Q: The target is the bacterial transcriptional regulator MntR: MQKNAVLTASQEDYLEAIYQISADKMAARAKDIANFLDVKASSVTGALRTLSSFGLVNYAPYDLITLTKEGKAVAEEIVRRHLALQEFLVSVLGVDAKEADEAACKMEHSVPKNIVDRFIQYADYVKRCPKGGITWDSGFGYYCKHGCTQEEGCSHCKDGCTNKD

The starting nanobody, numbered sequentially, is: QVQLQESGGGLVQAGGSLRLSCAASGTNFSRKKFGWYRQAPGKEREFVAAIYPNDFALYADSVKGRFTISRDNAKNTVYLQMNSLKPEDTAVYYCAVAGYFSGEPGEYNYWGQGTQVTVSS

Predicted structure:
Amino acid sequence: MQKNAVLTASQEDYLEAIYQISADKMAARAKDIANFLDVKASSVTGALRTLSSFGLVNYAPYDLITLTKEGKAVAEEIVRRHLALQEFLVSVLGVDAKEADEAACKMEHSVPKNIVDRFIQYADYVKRCPKGGITWDSGFGYYCKHGCTQEEGCSHCKDGCTNKD
Amino acid sequence: QVQLQESGGGLVQAGGSLRLSCAASGTNFSRKKFGWYRQAPGKEREFVAAIYPNDFALYADSVKGRFTISRDNAKNTVYLQMNSLKPEDTAVYYCAVAGYFSGEPGEYNYWGQGTQVTVSS
């Protein structure tokens, strides 16, 4: 089923916003969505009408918005992608958590499910493997700061490329 | 109304262990990011650990390898297992939950009352 492949990045952002806002509430309000996404109220209204026509949101009276069963499933997949990409960026690549969150927000729209699954599997392997916990800081830096790999060695490093001086 | 209640604090000797619990209600527990913070007397509140909905965990450098954050969705409870405790770990420990997780690691909307942890030499 190719449902996520037909939605725009903006439409996916709206579904994710509604999902997150409604985590503690039964419904989202249009103002909350506009603030969450930093967009104009008129943009929210237009996006909600489109998403409603796709059967992904219920556009209730008084600007109350809920996700349909189908809309919730789409939002959950986008959230899954976000969290997976964020974890990979932080845990494997050593990216600052704030920067990783921002990057994941953009990447989640472009990276298909099967590729996200590969990111998850690799991050899980790194976390669980006693000898293969290679990360940017510990072992992915088989490149020393001079650009040499472990196999190449580095004439500038005292103990080879695994030193991050 | 989101409510967080910490428990499990106490007095322990250096090198010992404690497990803190944070029971959450009034929120969709499995969809939330949770965190532990601590505040020693005369110091600012500082980050200790966070756990995301996919169980991805972050730790402050000062506690890495000694503390483990976890959660049990069936009990709506977040845990902080604290091993190899040091006198420097003495603080009031606070549980926190983000209103939503799309923000930064330090953005939390609701806080518990705190539980005292005292580590003696």

A: All structures and binding outcomes here are computed predictions, not measurements.

Q: In the binder, Arg31 (CDR1) hydrogen-bonds to target Tyr19 and touches Ala23, Phe56 (CDR2) rests on target Glu87 and Val90, and Pro105 (CDR3) grazes target Lys98. What happens to binding with Arg31Ile/Phe56Leu/Pro105Arg?

A: It probably deteriorates. Ile31 keeps the packing without the hydrogen bonds, Leu56 trades target Val90 for Gln86, and Arg105 finds no steady partner. Binder Asn54 also loses its hydrogen bond to target Glu87. The missing bonds may explain the decline.

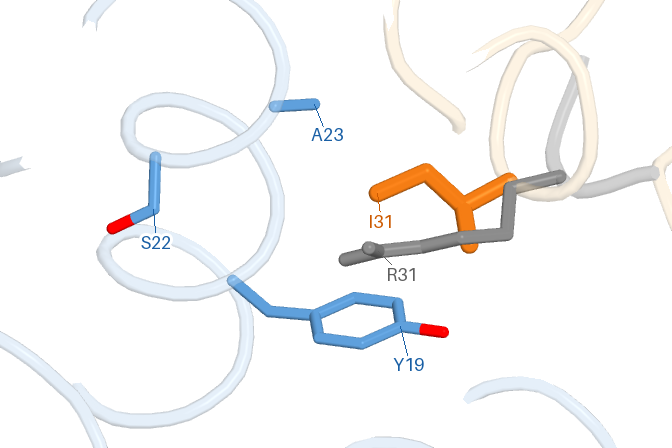
Arg31Ile beside target Tyr19 and Ala23, with the old side chain gray, the new one orange and target residues blue. The close-ups each come from a single predicted structure, whose polar contacts are dashed; some don't hold up in repeat predictions, and the text doesn't count them.

Q: Binder Tyr52, in CDR2, lies against target Leu83 and Gln86. Verdict on Arg31Asp/Tyr52Asn?

A: Predicted to be strongly detrimental. No reliable binding pose emerges, perhaps because both shorter side chains fall short of their partners.

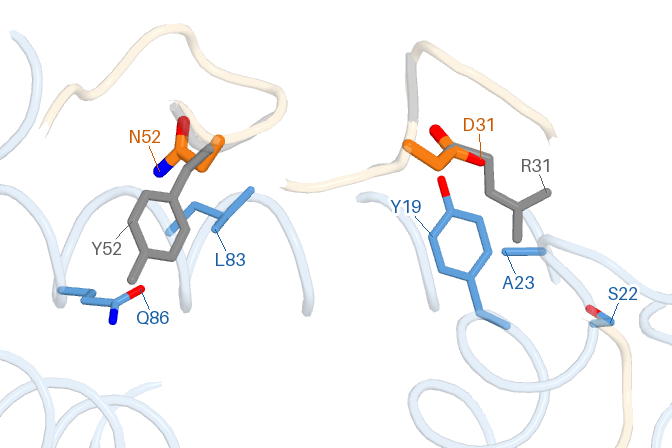
Arg31Asp/Tyr52Asn overlaid on the baseline pose, near target Tyr19, Leu83 and Gln86.

Q: Binder Phe101, in CDR3, contacts target Gln20, Val79, His82 and Leu83, and its backbone hydrogen-bonds to that glutamine. If we make Phe56Gln/Phe101Leu/Pro105Tyr, do we lose affinity?

A: Yes, predicted affinity falls sharply. Two interface rings disappear together, but the binder's placement is uncertain and no single mutation can be blamed.

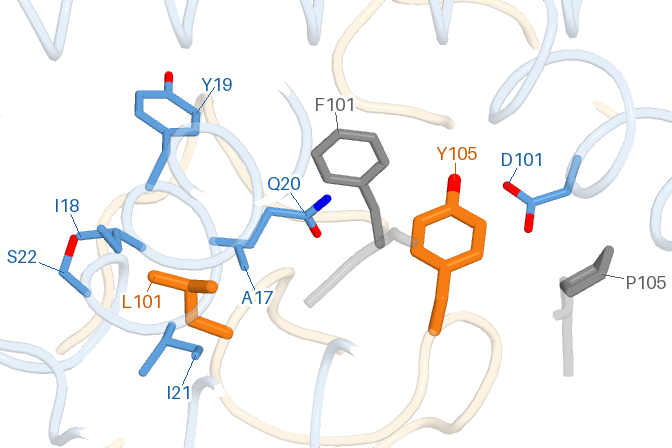
Phe101Leu/Pro105Tyr overlaid on the baseline pose, with target Gln20 and Asp101.

Q: In the binder's CDR3, Ser102 brushes target Gln20 and Asp101, while Tyr110 skims target Asp24. What happens with Tyr52Arg/Ser102Asp/Tyr110Gly?

A: Binding probably deteriorates badly, leaving no dependable complex. A charged arginine may be a poor substitute for a ring against hydrophobic target Leu83.

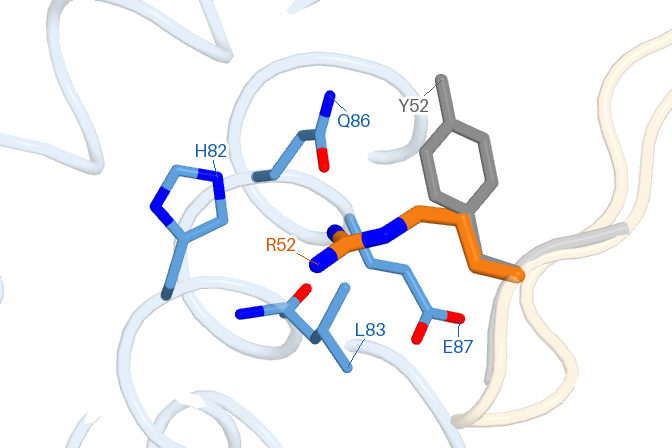
Tyr52Arg overlaid on the baseline pose, near target Leu83 and Gln86.

Q: Binder Gly99, in CDR3, lightly touches target Gln20 and Asp24. Verdict on Arg31Val/Phe56Asn/Gly99Arg?

A: Very detrimental, by prediction. The new contacts are uncertain, but valine cannot reproduce arginine's hydrogen bonds, and asparagine offers little nonpolar surface to target Val90.

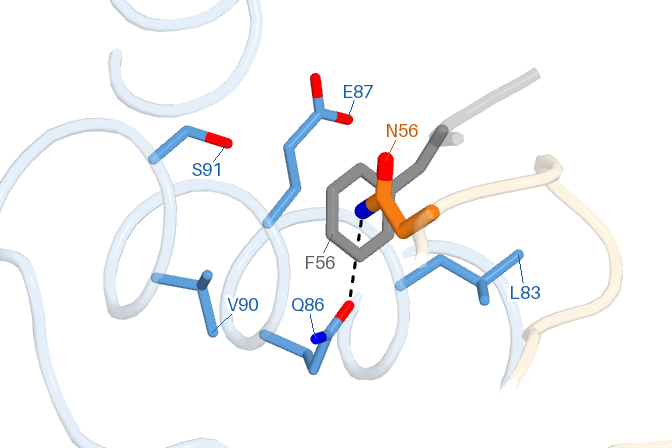
Phe56Asn with target Glu87 and Val90.

Q: Tyr52Gln/Phe101Asn replaces two rings that touch target Leu83. Do we lose affinity?

A: Yes, expected affinity drops steeply, and the binder has no convincing placement. Polar amides plausibly suit that leucine poorly.

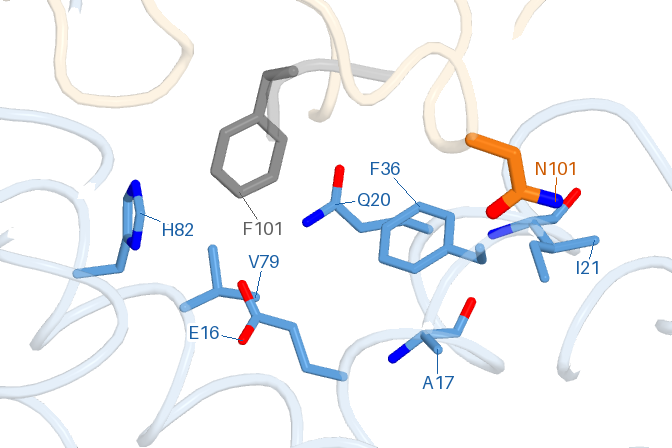
Phe101Asn overlaid on the baseline pose, near target Gln20, Val79 and His82.

Q: What happens with Phe56Leu/Phe101Gly/Ser102Phe, which changes both of those interface phenylalanines and the lightly engaged serine?

A: Binding probably becomes far weaker, with no trustworthy pose. Glycine leaves no side chain against target Gln20, and a ring next door apparently cannot compensate.

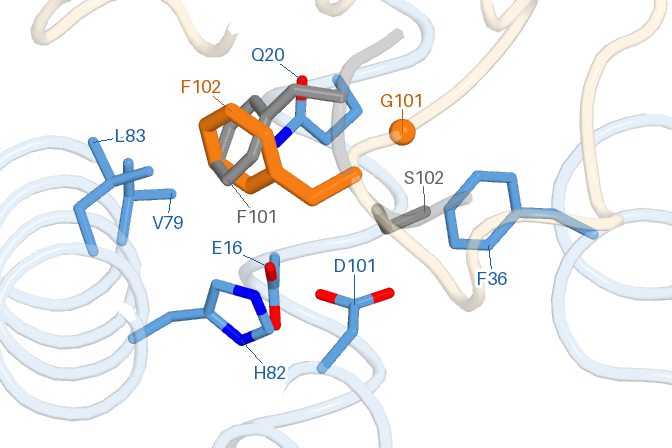
Phe101Gly/Ser102Phe with target Glu16, Gln20 and Phe36.

Q: Verdict on Tyr52Pro alone, at the contact with target Leu83 and Gln86?

A: Predicted to be severely detrimental. This mutation suffices to leave the complex unresolved. Lost ring packing could be responsible, as could proline distorting CDR2.

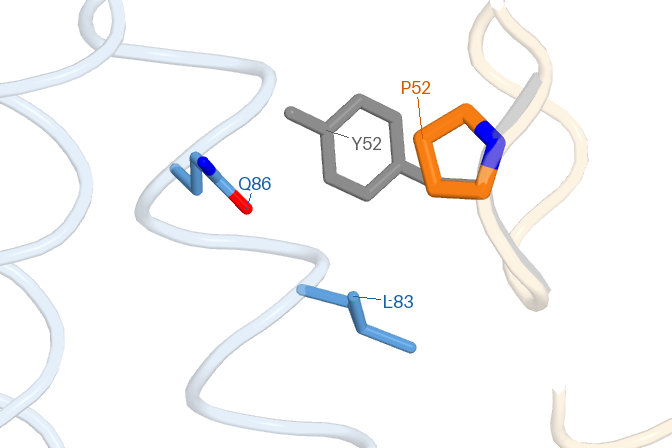
Tyr52Pro overlaid on the baseline pose, beside target Leu83 and Gln86.

Q: If we make Tyr52Lys/Phe101Tyr, again changing the rings around target Leu83, do we lose affinity?

A: Yes, modelled affinity falls a long way, and no clear arrangement emerges. Lysine lacks a flat packing face, and the added tyrosine hydroxyl may be costly to bury.

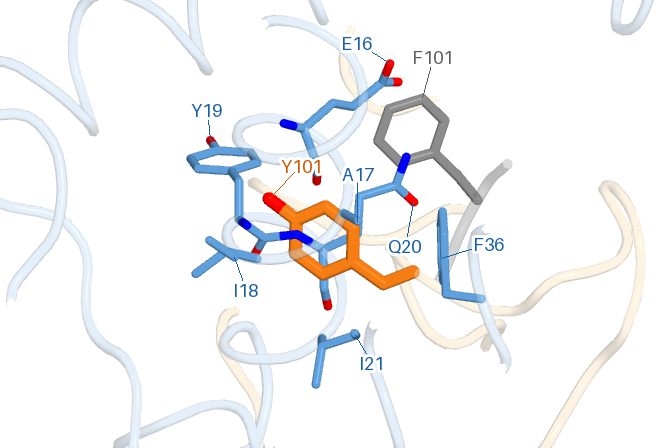
Phe101Tyr overlaid on the baseline pose, near target Glu16, Gln20 and Phe36.

Q: Binder Lys32, in CDR1, forms a salt bridge with target Asp24. What happens with Lys32Tyr/Tyr52Val?

A: Binding probably deteriorates greatly, so the starting design remains the baseline. There is no reliable geometry to inspect, but removing the charge pair and shrinking residue 52 could both hurt.

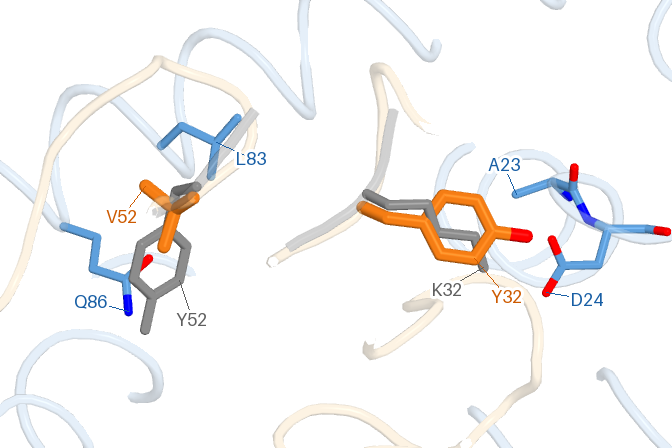
Lys32Tyr/Tyr52Val overlaid on the baseline pose, with target Asp24, Leu83 and Gln86.

Q: Verdict on Ser102Arg/Pro105Gly, at two CDR3 positions that only graze the target?

A: Predicted to be beneficial, and this mutant becomes the baseline. Arg102 forms salt bridges with target Asp13 and Glu16 and lies against target Phe36 and Cys105. A long, positive side chain reaching this acidic patch is the likely reason. Gly105 makes no lasting contact, though its flexibility might contribute.

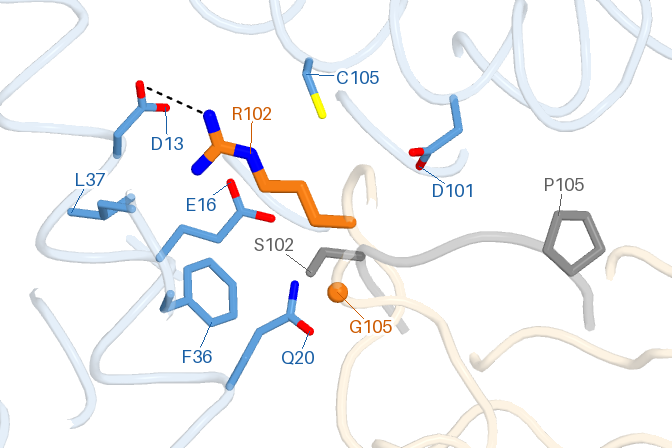
Ser102Arg/Pro105Gly with target Asp13, Glu16, Phe36 and Cys105.

Q: In that baseline's CDR3, Gly99 brushes target Gln20 and Asp24, Glu104 forms a salt bridge with target Lys98, and Asn109 has no stable partner. If we make Gly99Glu/Glu104Gly/Asn109Asp, do we lose affinity?

A: No, we are predicted to gain it, and all three mutations carry forward. None of the new residues steadily touches the target. The salt bridge goes, and binder Arg102 leaves target Phe36, while binder Asn28 gains a backbone hydrogen bond to target Asp24. These contacts do not clearly explain the gain.

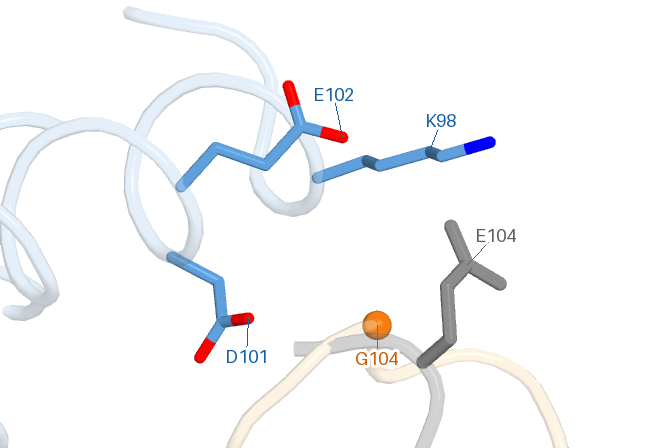
Glu104Gly with target Lys98, Asp101 and Glu102.

Q: Binder Phe56 still rests on target Glu87 and Val90. What happens with Phe56Asn alone?

A: Binding probably deteriorates sharply. Asn56 touches target Glu87 but not Val90, and binder Asn54 loses its hydrogen bond to that glutamate. The ring seems both to cover the valine and to support the neighboring bond.

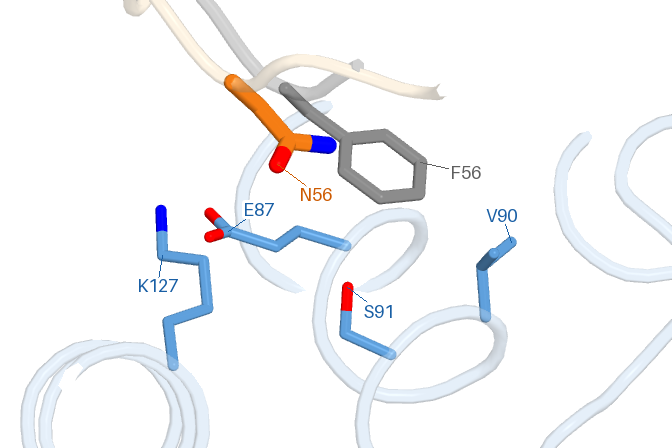
Phe56Asn with target Glu87, Val90 and Ser91.

Q: Binder Leu58 (CDR2) touches target Ala97, and binder Tyr100 (CDR3) sits against target Gln20, Ile21 and Phe36. Verdict on Leu58Tyr/Tyr100Trp?

A: Strongly detrimental in the predictions. Tyr58 adds contact with target Val90, and Trp100 hydrogen-bonds to target Glu16 but leaves Ile21. Binder Phe101 loses its backbone bond to target Gln20, and like charges approach: binder Glu99 near target Asp24, and binder Arg31 near target Lys72. The larger rings may shift the loops at a cost exceeding their new contacts.

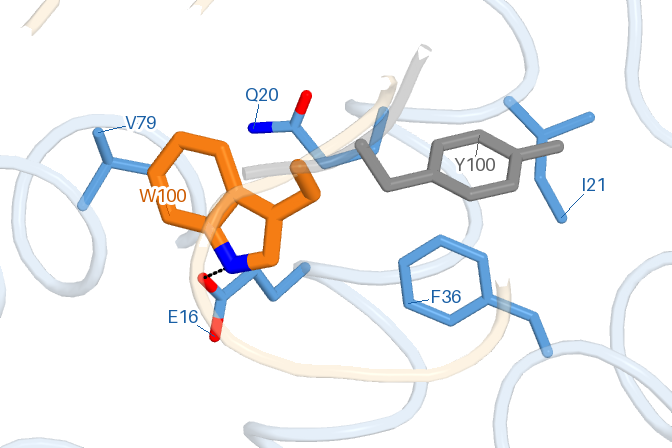
Tyr100Trp with target Glu16, Gln20, Ile21 and Phe36.

Q: The baseline's Phe101 has that backbone bond and contacts target Gln20, Val79 and Leu83. If we make Phe101Leu alone, do we lose affinity?

A: No, predicted affinity rises, making this the new baseline. Leu101 keeps the bond and packing with target Gln20 but gives up Val79 and Leu83. Binder Arg31 leaves target Ala23 and nears Lys72. The contacts do not account for the improvement, though leucine may fit with less strain. The earlier Phe56Gln/Phe101Leu/Pro105Tyr mutant probably suffered from its other mutations or its different CDR3 background.

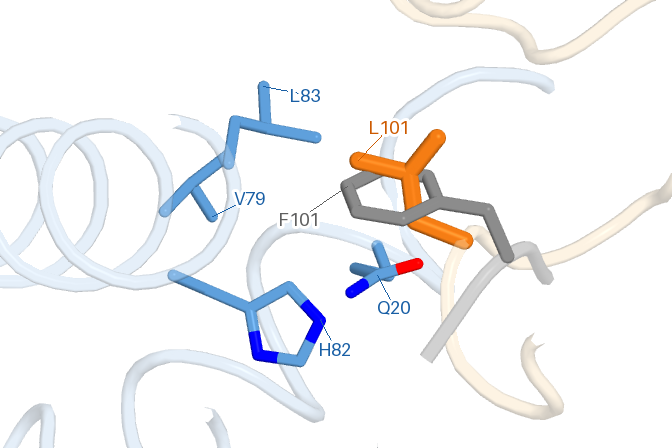
Phe101Leu with target Gln20, Val79, His82 and Leu83.

Q: Binder Thr27, in CDR1, hydrogen-bonds to target Asp24. What happens with Thr27Val/Phe56Tyr/Leu101Lys, which also alters the contacts at target Val90 and Gln20?

A: Binding probably worsens greatly, with no credible pose. Valine lacks threonine's hydroxyl, while the other mutations put polar groups where nonpolar ones may fit better.

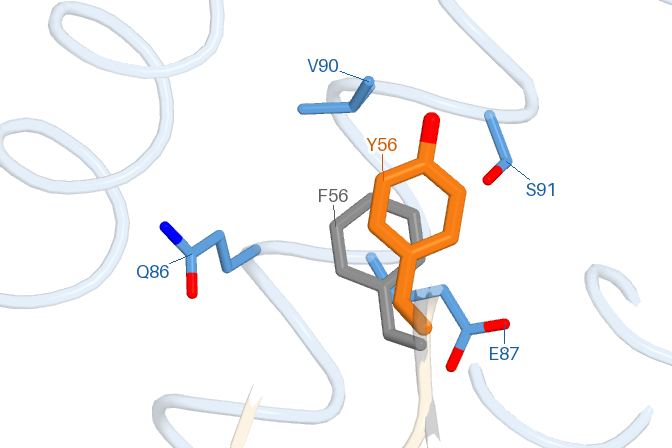
Phe56Tyr overlaid on the baseline pose, near target Glu87 and Val90.

Q: Which design comes out best?

A: The one carrying Gly99Glu/Phe101Leu/Ser102Arg/Glu104Gly/Pro105Gly/Asn109Asp. Its interface is modelled with confidence, and it is predicted to bind far better than the start.

Its sequence is: QVQLQESGGGLVQAGGSLRLSCAASGTNFSRKKFGWYRQAPGKEREFVAAIYPNDFALYADSVKGRFTISRDNAKNTVYLQMNSLKPEDTAVYYCAVAEYLRGGGGEYDYWGQGTQVTVSS

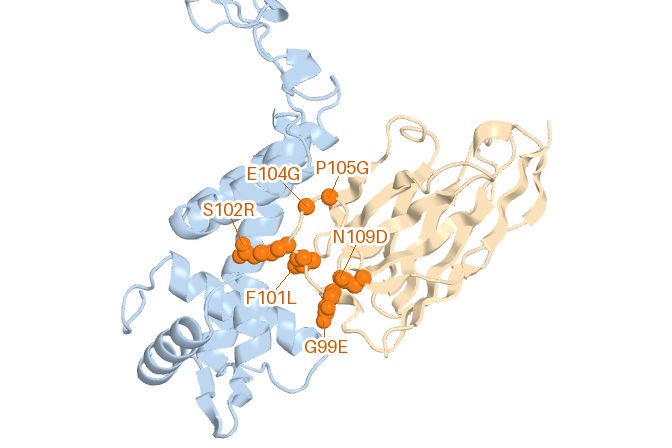
The final complex, with the target pale blue, the binder pale orange and side chains that differ from the start as orange spheres.

Q: What does this target want from a binder?

A: The predictions favor positive side chains facing its acidic patches. In the final design, binder Arg102 pairs with target Asp13, Glu16 and Glu108, and binder Lys32 with target Asp24. Binder Thr27 and Asn28 hydrogen-bond to that same aspartate, and binder Arg31 to target Tyr19.

They also favor rings in CDR2: Tyr52 against target Leu83 and Gln86, and Phe56 against target Glu87 and Val90, beside binder Asn54's hydrogen bond. Around target Gln20, they prefer binder Tyr100 and a moderately sized, nonpolar Leu101 with its backbone bond intact.

They disfavor replacing binder Arg31, Tyr52 or Phe56, since every such mutant fares worse, although only Tyr52Pro and Phe56Asn are isolated. Glycine or polar residues at binder position 101, and larger side chains at 58 and 100 together, also look unfavorable, but that evidence comes only from combined mutations.